# Substitutions in a nanobody against an archaeal MJ1316 domain protein

The target was the MJ1316 RNA cyclic group end recognition domain-containing protein from Archaea: MRTSHRLLLRFYHDPGYDFSRIEVEYVDRGAPGDRSTVRGDRVVALDAQYLEVDAGTHVACIPYHRVRRILYDGETRWQYGDQPGDAGEA

The starting nanobody, numbered sequentially along its chain, was: EVQLVESGGRLVRTGGSLRLSCAASGSISSLNSMGWFRQAPGKEREVVALIFIINGNTWHADFVKGRFTISRDNAKNTVYLQMNSLKPEDTAVYYCAAARRYGHKSYWGQGTQVTVSS

In silico complex, binder last:
């Protein structure tokens, strides 16, 4: 199970969190280091398999498996590769 | 604004079934998703299941997979949570939740108590 997916769904739907305080780092071919970061206030919507982000001229769909790091209030809450497999039980 | 009203929570025995309902009203045309959270005493809130309004896709947490099913009425203002094979661990207040596109506003109902006795 992809923990990044569940965490984003929680942050988006739980009124105890302010989604505008989120930053999402994801794989972005062609960007410096093949990485881009989007702030939560630029996220248009979440869907079952991807998040939609406002890329200025269009809305981009970012599959959750391309997400590499999630921050809340500047603190990392999840990062890809911190644990082997990352799909293990807590 | 959006109002969410849950119903259907009650006491059931282990192994039993229960169906929760959530009716949405108000400014609902821009909703992105609706679904269910739960909170047991002494536990954090956790997302249970979601339905994504535009495409009908669903998501279920692993701890309820195969037992709970989220669905939506064709009238589109009501979502349901069918809960089967209930366990005492499912005892919690179940909250309906909804979120908008852009603006990231989310809404939460008052909650409905589900109690599963052994």
């Amino acid at each position: 199970m992809r923990t990044s997916h569940r965490l984003l769904l929680r942050f988006y739907h739980d009124p105890g969190y302010d989604f505008s305080r989120i930053e999402v780092e994801y794989v972005d071919r062609g960007a410096p280091g093949d990485r881009s970061t989007v702030r939560g206030d630029r996220v248009v919507a979440l869907d079952a398999q991807y998040l939609e982000v406002d890329a200025g001229t269009h809305v981009a769909c970012i599959p959750y498996h391309r997400v590499r790091r999630i921050l809340y209030d500047g603190e990392t809450r999840w990062q890809y590769g911190d644990q082997p497999g990352d799909a293990g039980e807590a | 604004e959006v109002q969410l009203v849950e119903s259907g929570g009650r006491l059931v025995r282990t192994g039993g079934s229960l169906r929760l309902s959530c009716a949405a009203s108000g400014s609902i045309s821009s909703l992105n998703s609706m679904g269910w959270f739960r909170q047991a005493p002494g536990k954090e809130r956790e997302v249970v299941a979601l339905i994504f309004i535009i495409n009908g896709n669903t998501w279920h947490a692993d701890f309820v997979k195969g037992r709970f099913t989220i669905s939506r009425d064709n009238a589109k203002n009501t979502v349901y949570l069918q809960m089967n094979s209930l366990k005492p661990e499912d005892t919690a207040v179940y909250y309906c939740a909804a979120a908008r596109r852009y603006g990231h506003k989310s809404y939460w109902g008052q909650g409905t108590q589900v109690t599963v006795s052994s």

All structures and changes in binding were computed predictions, not measurements.

Design 1. F52K replaced the binder's Phe52, a CDR2 residue that lay against target Leu9, Leu46, Asp47 and Ala48. As a result, much predicted affinity was lost, and the starting sequence remained the parent. No reliable bound structure emerged. Lysine probably suited this largely nonpolar patch poorly, since burying a charge is costly.

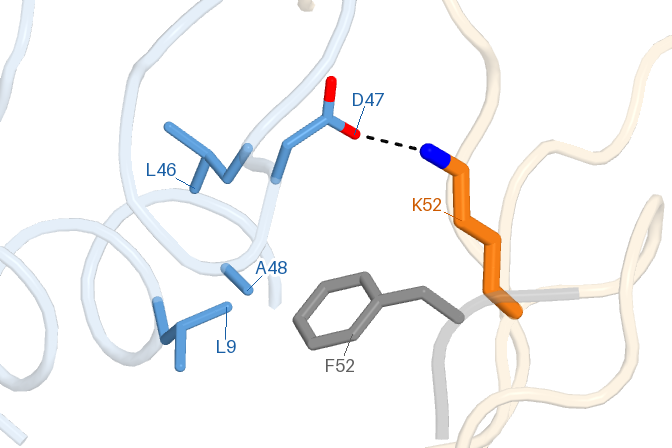
F52K is shown with the old side chain in gray, the new one in orange, and target Leu9, Leu46, Asp47 and Ala48 in blue. In every panel, a dashed line is a polar contact in that particular model; a bond that most other predictions lack is treated as absent in the text.

Design 2. A99V/R101E altered CDR3, where Ala99 rested on target Tyr12 and His13, and Arg101 touched target Ala45 and formed a salt bridge with Glu52. Under these substitutions, predicted binding was far worse than the parent's. The binder could not be placed with confidence. Glutamate may have repelled Glu52 and valine may have crowded its neighbors, but this design could not separate the effects.

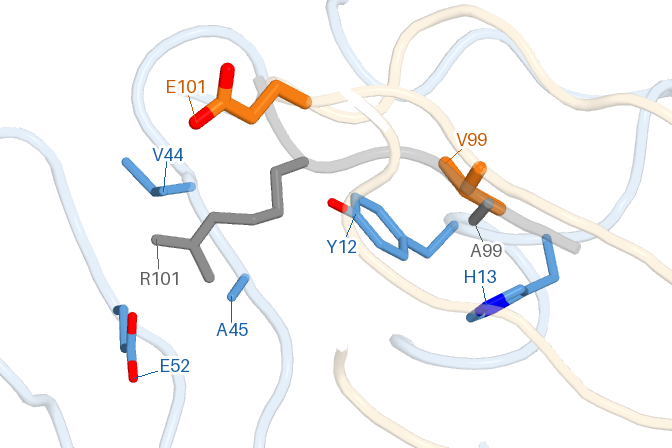
A99V/R101E is shown with target Tyr12, His13, Val44, Ala45 and Glu52.

Design 3. F52S changed the binder by removing the ring that met target Leu9, Leu46, Asp47 and Ala48. What followed was a large predicted impairment, and the parent was kept. There was no dependable complex to inspect. Because small, neutral serine fared as lysine had, the likely shared problem was loss of the ring's hydrophobic packing.

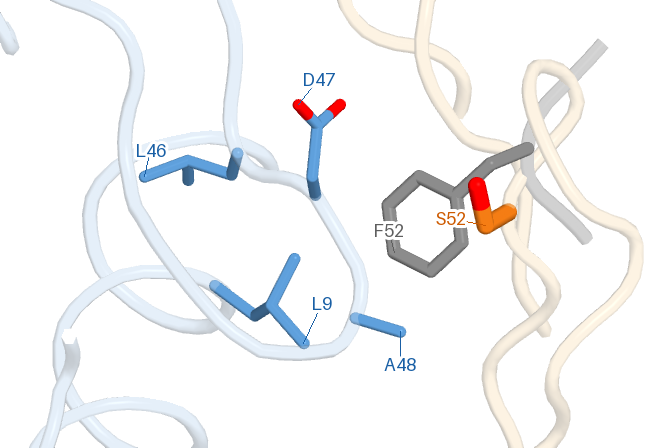
F52S is shown with target Leu9, Leu46, Asp47 and Ala48.

Design 4. S33D/L50K replaced Ser33 in CDR1, which hydrogen-bonded to target His13, and Leu50 in CDR2, which contacted target Leu9 and His13. Predicted affinity fell far below the parent's as a result. The binding arrangement was left uncertain. Either new charge might have been hard to bury beside His13, though neither was tested alone.

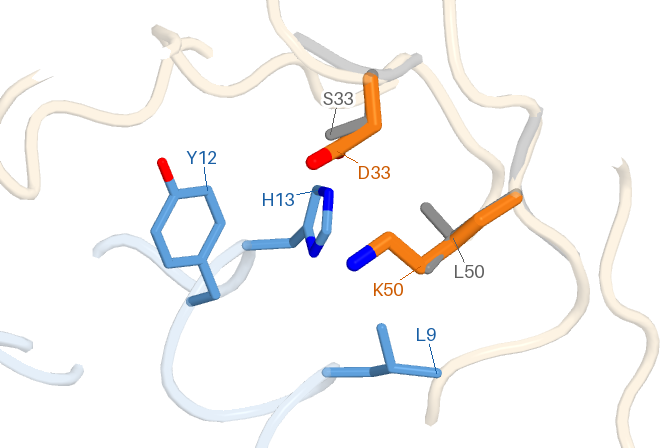
S33D/L50K is overlaid on the parent's pose, with target Leu9, Tyr12 and His13.

Design 5. R101W exchanged the CDR3 arginine that touched target Ala45 and paired with Glu52. Under R101W, modelled binding was essentially unaffected, so the parent stayed. Tryptophan lay against target Val44 and Ala45, and binder Asn32 gained contact with Ala45, while binder His104 lost its packing against Tyr12 and its bond to the Val43 backbone. The new packing may have offset these losses and the missing salt bridge.

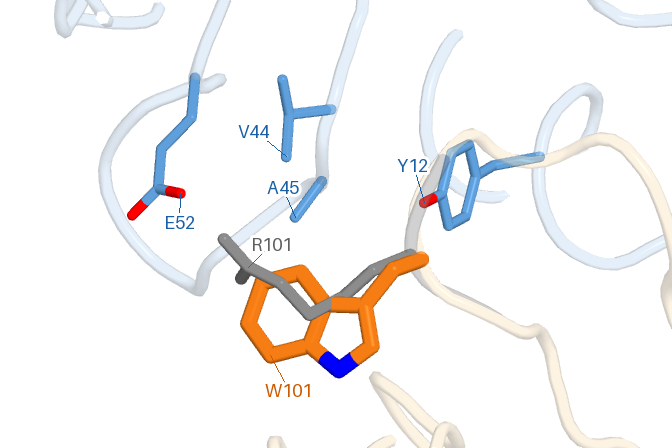
R101W is shown with target Tyr12, Val44, Ala45 and Glu52.

Design 6. S106R lengthened a CDR3 side chain that had touched only target His13. Enhanced binding was predicted, and this design became the parent. Arg106 packed against target Tyr12 and His13 and hydrogen-bonded to the backbone of Phe11, Tyr12, Asp14 and Tyr17. A target helix ends here, and arginine's reach and positive charge probably suited the carbonyl oxygens exposed at such an end. Elsewhere, binder Asn32 and Glu44 gained packing with target Ala45 and Arg10, respectively, and binder His104 lost touch with Asp41.

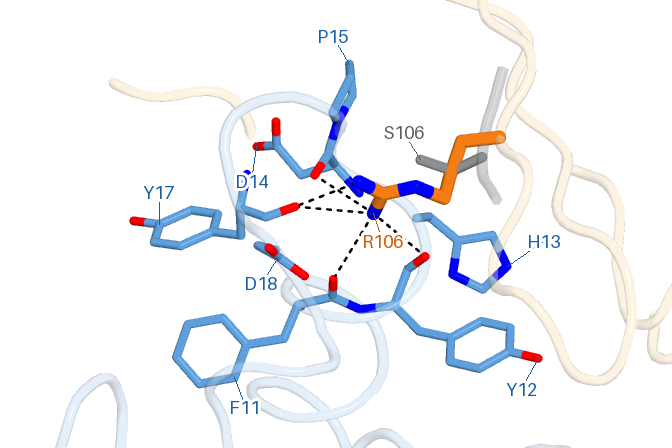
S106R is shown with target Phe11, Tyr12, His13, Asp14, Pro15, Tyr17 and Asp18.

Design 7. I54S replaced Ile54 in CDR2, which had no persistent contact with the target. Predicted affinity was neither gained nor lost, and the S106R parent was retained. Serine made no lasting contact either, which suggested that this side chain contributed little to the interface.

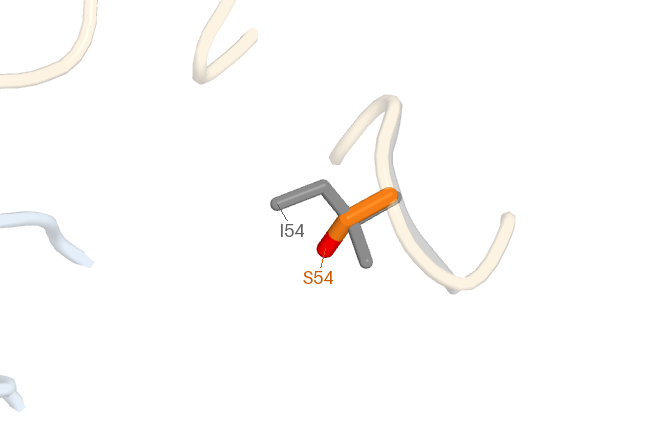
I54S is shown with no target residue near enough to draw.

Design 8. A99V, this time alone, enlarged the CDR3 alanine that sat against target Tyr12 and His13. Under it, computed binding was worse, and the parent stood. Valine kept both contacts, and binder Arg106 gained packing with target Asp14 and Pro15. However, the backbone hydrogen bonds from binder Arg100 to target Tyr12 and from binder Tyr102 to target Val44 disappeared, as did Arg101's contact with Ala45. The branched side chain probably pushed the following stretch of CDR3 out of position.

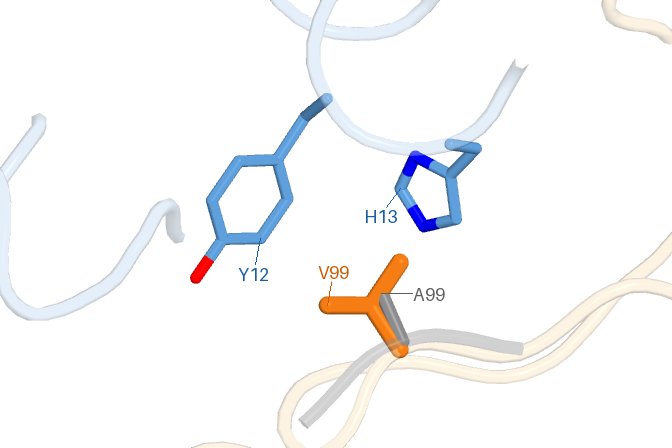
A99V is shown with target Tyr12 and His13.

Design 9. R100I/R106I changed two CDR3 arginines: Arg100 bonded through its backbone to target Tyr12, and Arg106 engaged the target's helix end. Severe impairment followed in the prediction, so neither substitution was kept. No trustworthy complex was obtained. Isoleucine could not supply Arg106's side-chain hydrogen bonds, but serine had been tolerated there, so branching at either position may also have mattered.

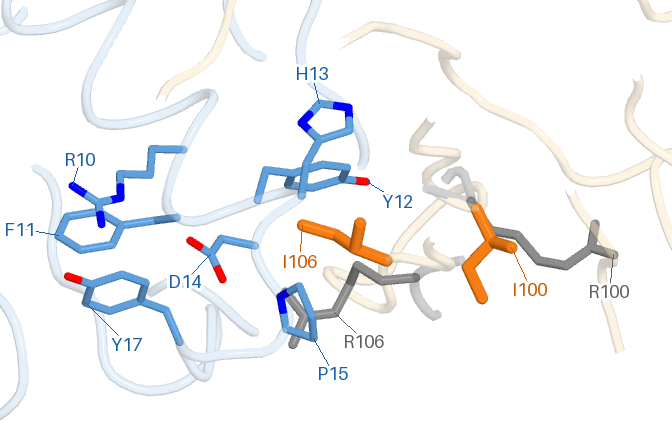
R100I/R106I is overlaid on the parent's pose, with target Arg10 through Pro15 and Tyr17.

Design 10. R101L/R106L put leucines in place of the CDR3 arginines that paired with target Glu52 and bonded to the backbone around Tyr12. As a result, predicted affinity dropped steeply relative to the parent. The binder's placement was unresolved. Since position 101 had accepted tryptophan, suspicion fell more on a nonpolar residue facing the polar helix end from position 106, although leucine was not isolated at either site.

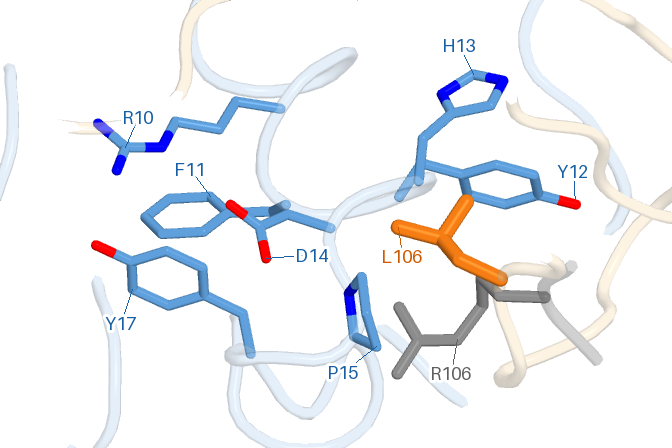
R106L is overlaid on the parent's pose, with target Arg10 through Pro15 and Tyr17.

Design 11. N32L/R100Y replaced Asn32 in CDR1, which touched target Tyr12 and Ala45 and hydrogen-bonded to the Leu46 backbone, and Arg100 in CDR3, whose backbone bonded to Tyr12. With this pair, binding was expected to be far worse, and the parent was unchanged. No reliable contacts could be read. Leucine could not reproduce asparagine's side-chain hydrogen bond, and tyrosine might have disturbed CDR3, so either could have been responsible.

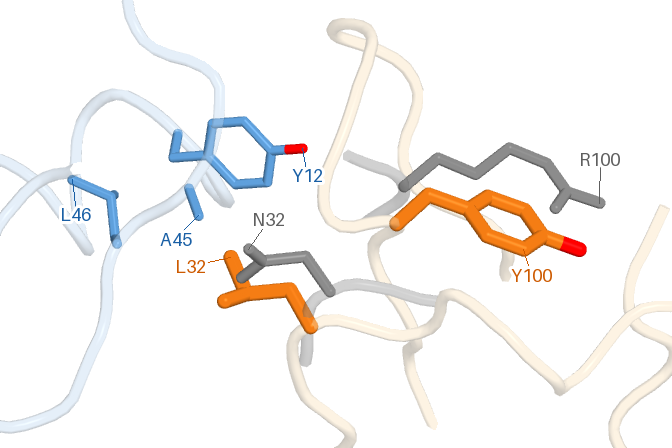
N32L/R100Y is shown with target Tyr12, Ala45 and Leu46.

Design 12. A99L/H104N changed CDR3 at Ala99, next to target Tyr12 and His13, and at His104, which lay against target Tyr12 and Phe19 and bonded to the Gly40 backbone. The predicted consequence was a large impairment, and the pair was dropped. The modelled complex was too uncertain to interpret. Crowding by leucine would agree with the A99V result, but losing the histidine ring could also have contributed.

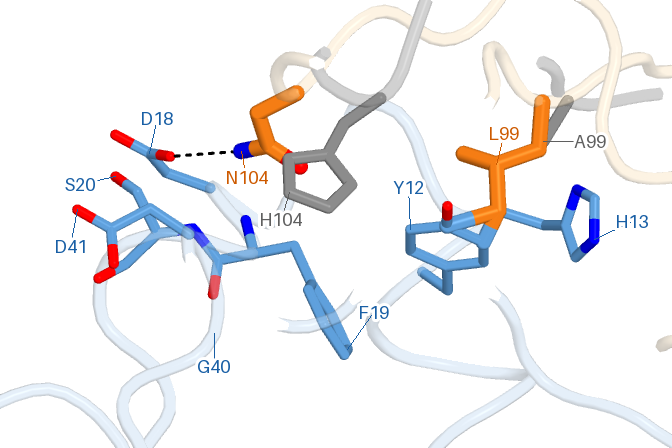
A99L/H104N is shown with target residues including Tyr12, His13, Phe19 and Gly40.

Design 13. N55T replaced the CDR2 asparagine that hydrogen-bonded to target Asp47. As a result, predicted affinity was gained, and N55T joined S106R in the parent. Threonine kept a hydrogen bond to Asp47 and also packed against it, while binder Asn57 formed its own bond to that aspartate. The compact, hydroxyl-bearing side chain probably let CDR2 settle more closely against this target loop.

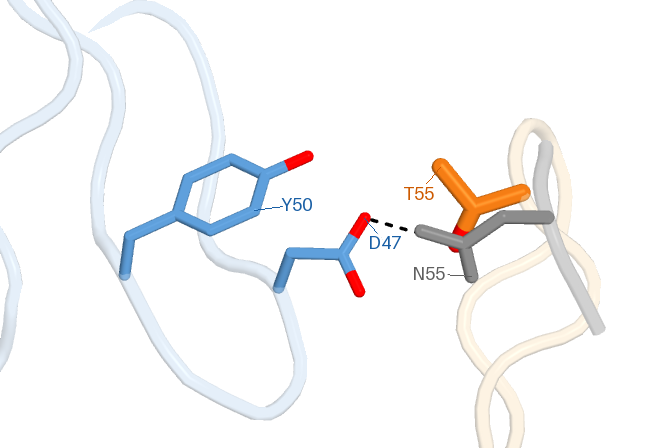
N55T is shown with target Asp47 and Tyr50.

Design 14. I54S was made beside the new Thr55, where Ile54 still lacked a stable target contact. Under it, predicted binding was about the same, and the parent kept isoleucine. Serine only grazed target Asp47, apparently too lightly to matter.

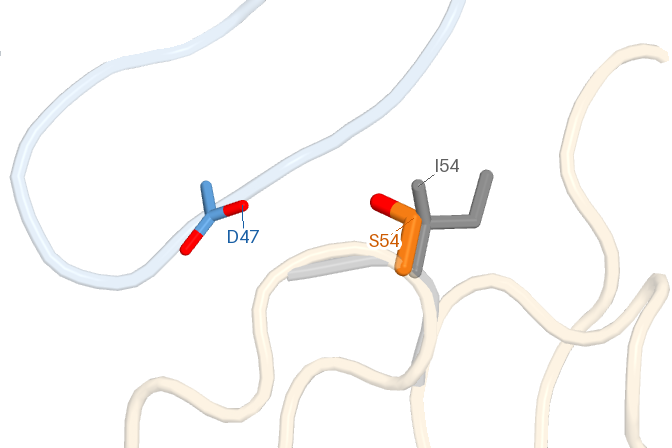
I54S is shown with target Asp47.

Design 15. W59Y/G103T changed two loops. Trp59 in CDR2 contacted target Met1, His5, Arg6 and Leu9 and hydrogen-bonded to His5, while the backbone of Gly103 in CDR3 bonded to target Tyr12. What followed was a predicted enhancement, and both substitutions entered the parent. Tyr59 touched only His5 and Leu9, and Thr103 had no consistent target contact, so the contacts did not explain the gain. Replacing glycine might have stiffened CDR3, or the smaller ring might have fitted the target helix more easily, but neither substitution could be credited alone.

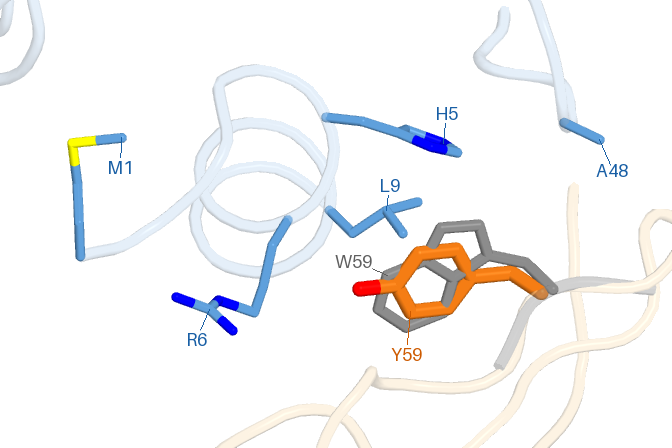
W59Y is shown with target Met1, His5, Arg6, Leu9 and Ala48.

Design 16. T55Q replaced the CDR2 threonine that both touched and hydrogen-bonded to target Asp47. Computed affinity was lost as a result, and the parent kept Thr55. Glutamine still lay against Asp47 but bonded to target Tyr50 instead, and binder Asn57 also lost its bond to Asp47. New contacts elsewhere, including a salt bridge from binder Arg101 to Asp47, apparently did not compensate. Glutamine was probably too long to bond where asparagine and threonine had.

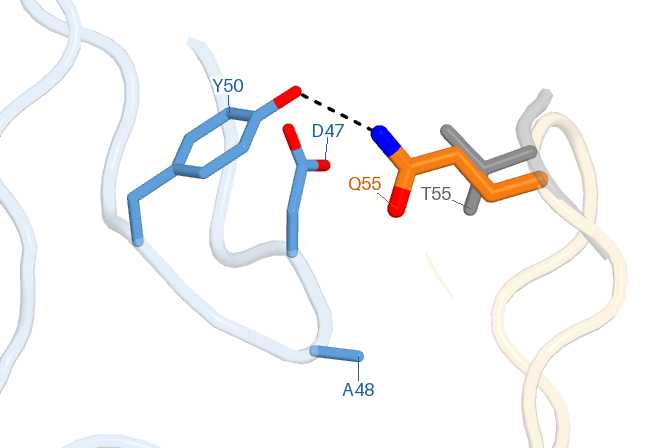
T55Q is shown with target Asp47, Ala48 and Tyr50.

The best overall was design 15, carrying N55T/W59Y/G103T/S106R. It was predicted to bind far better than the start, with a confidently modelled interface.

Its sequence was: EVQLVESGGRLVRTGGSLRLSCAASGSISSLNSMGWFRQAPGKEREVVALIFIITGNTYHADFVKGRFTISRDNAKNTVYLQMNSLKPEDTAVYYCAAARRYTHKRYWGQGTQVTVSS

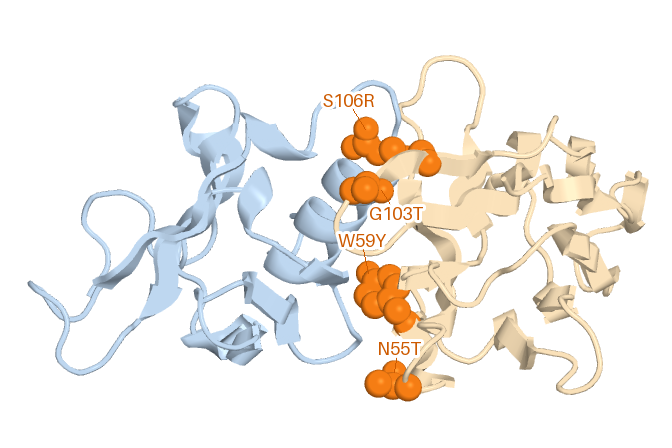
The final complex is shown with the target in pale blue, the binder in pale orange, and side chains that differ from the start as orange spheres.

The predictions favored a binder that surrounded target Tyr12 and His13. In CDR3, this meant arginine at 106 to reach the backbone at the helix end, and a small alanine at 99, which appeared to preserve the backbone bonds of binder Arg100 and Tyr102. In CDR2, they favored aromatic Phe52 against target Leu9 and Leu46, and a short hydrogen-bonding residue at 55 facing target Asp47, with threonine the best of those tried. Binder Tyr59 and Thr103 were favored as a pair.

Binder Asn32, Ser33, Leu50 and His104 also lined the interface, though they were varied only in pairs. Framework Glu44 and Arg45 formed salt bridges to target Arg10 and Asp14 and were never varied. There was more freedom at binder position 54, which accepted serine, and at 101, which accepted tryptophan.

The predictions disfavored removing the ring at 52, adding bulk at 99 and lengthening 55 to glutamine. With less certainty, because the substitutions came in pairs, they also argued against charges at 33 and 50, an acid at 101 near target Glu52, and aliphatic side chains at 106.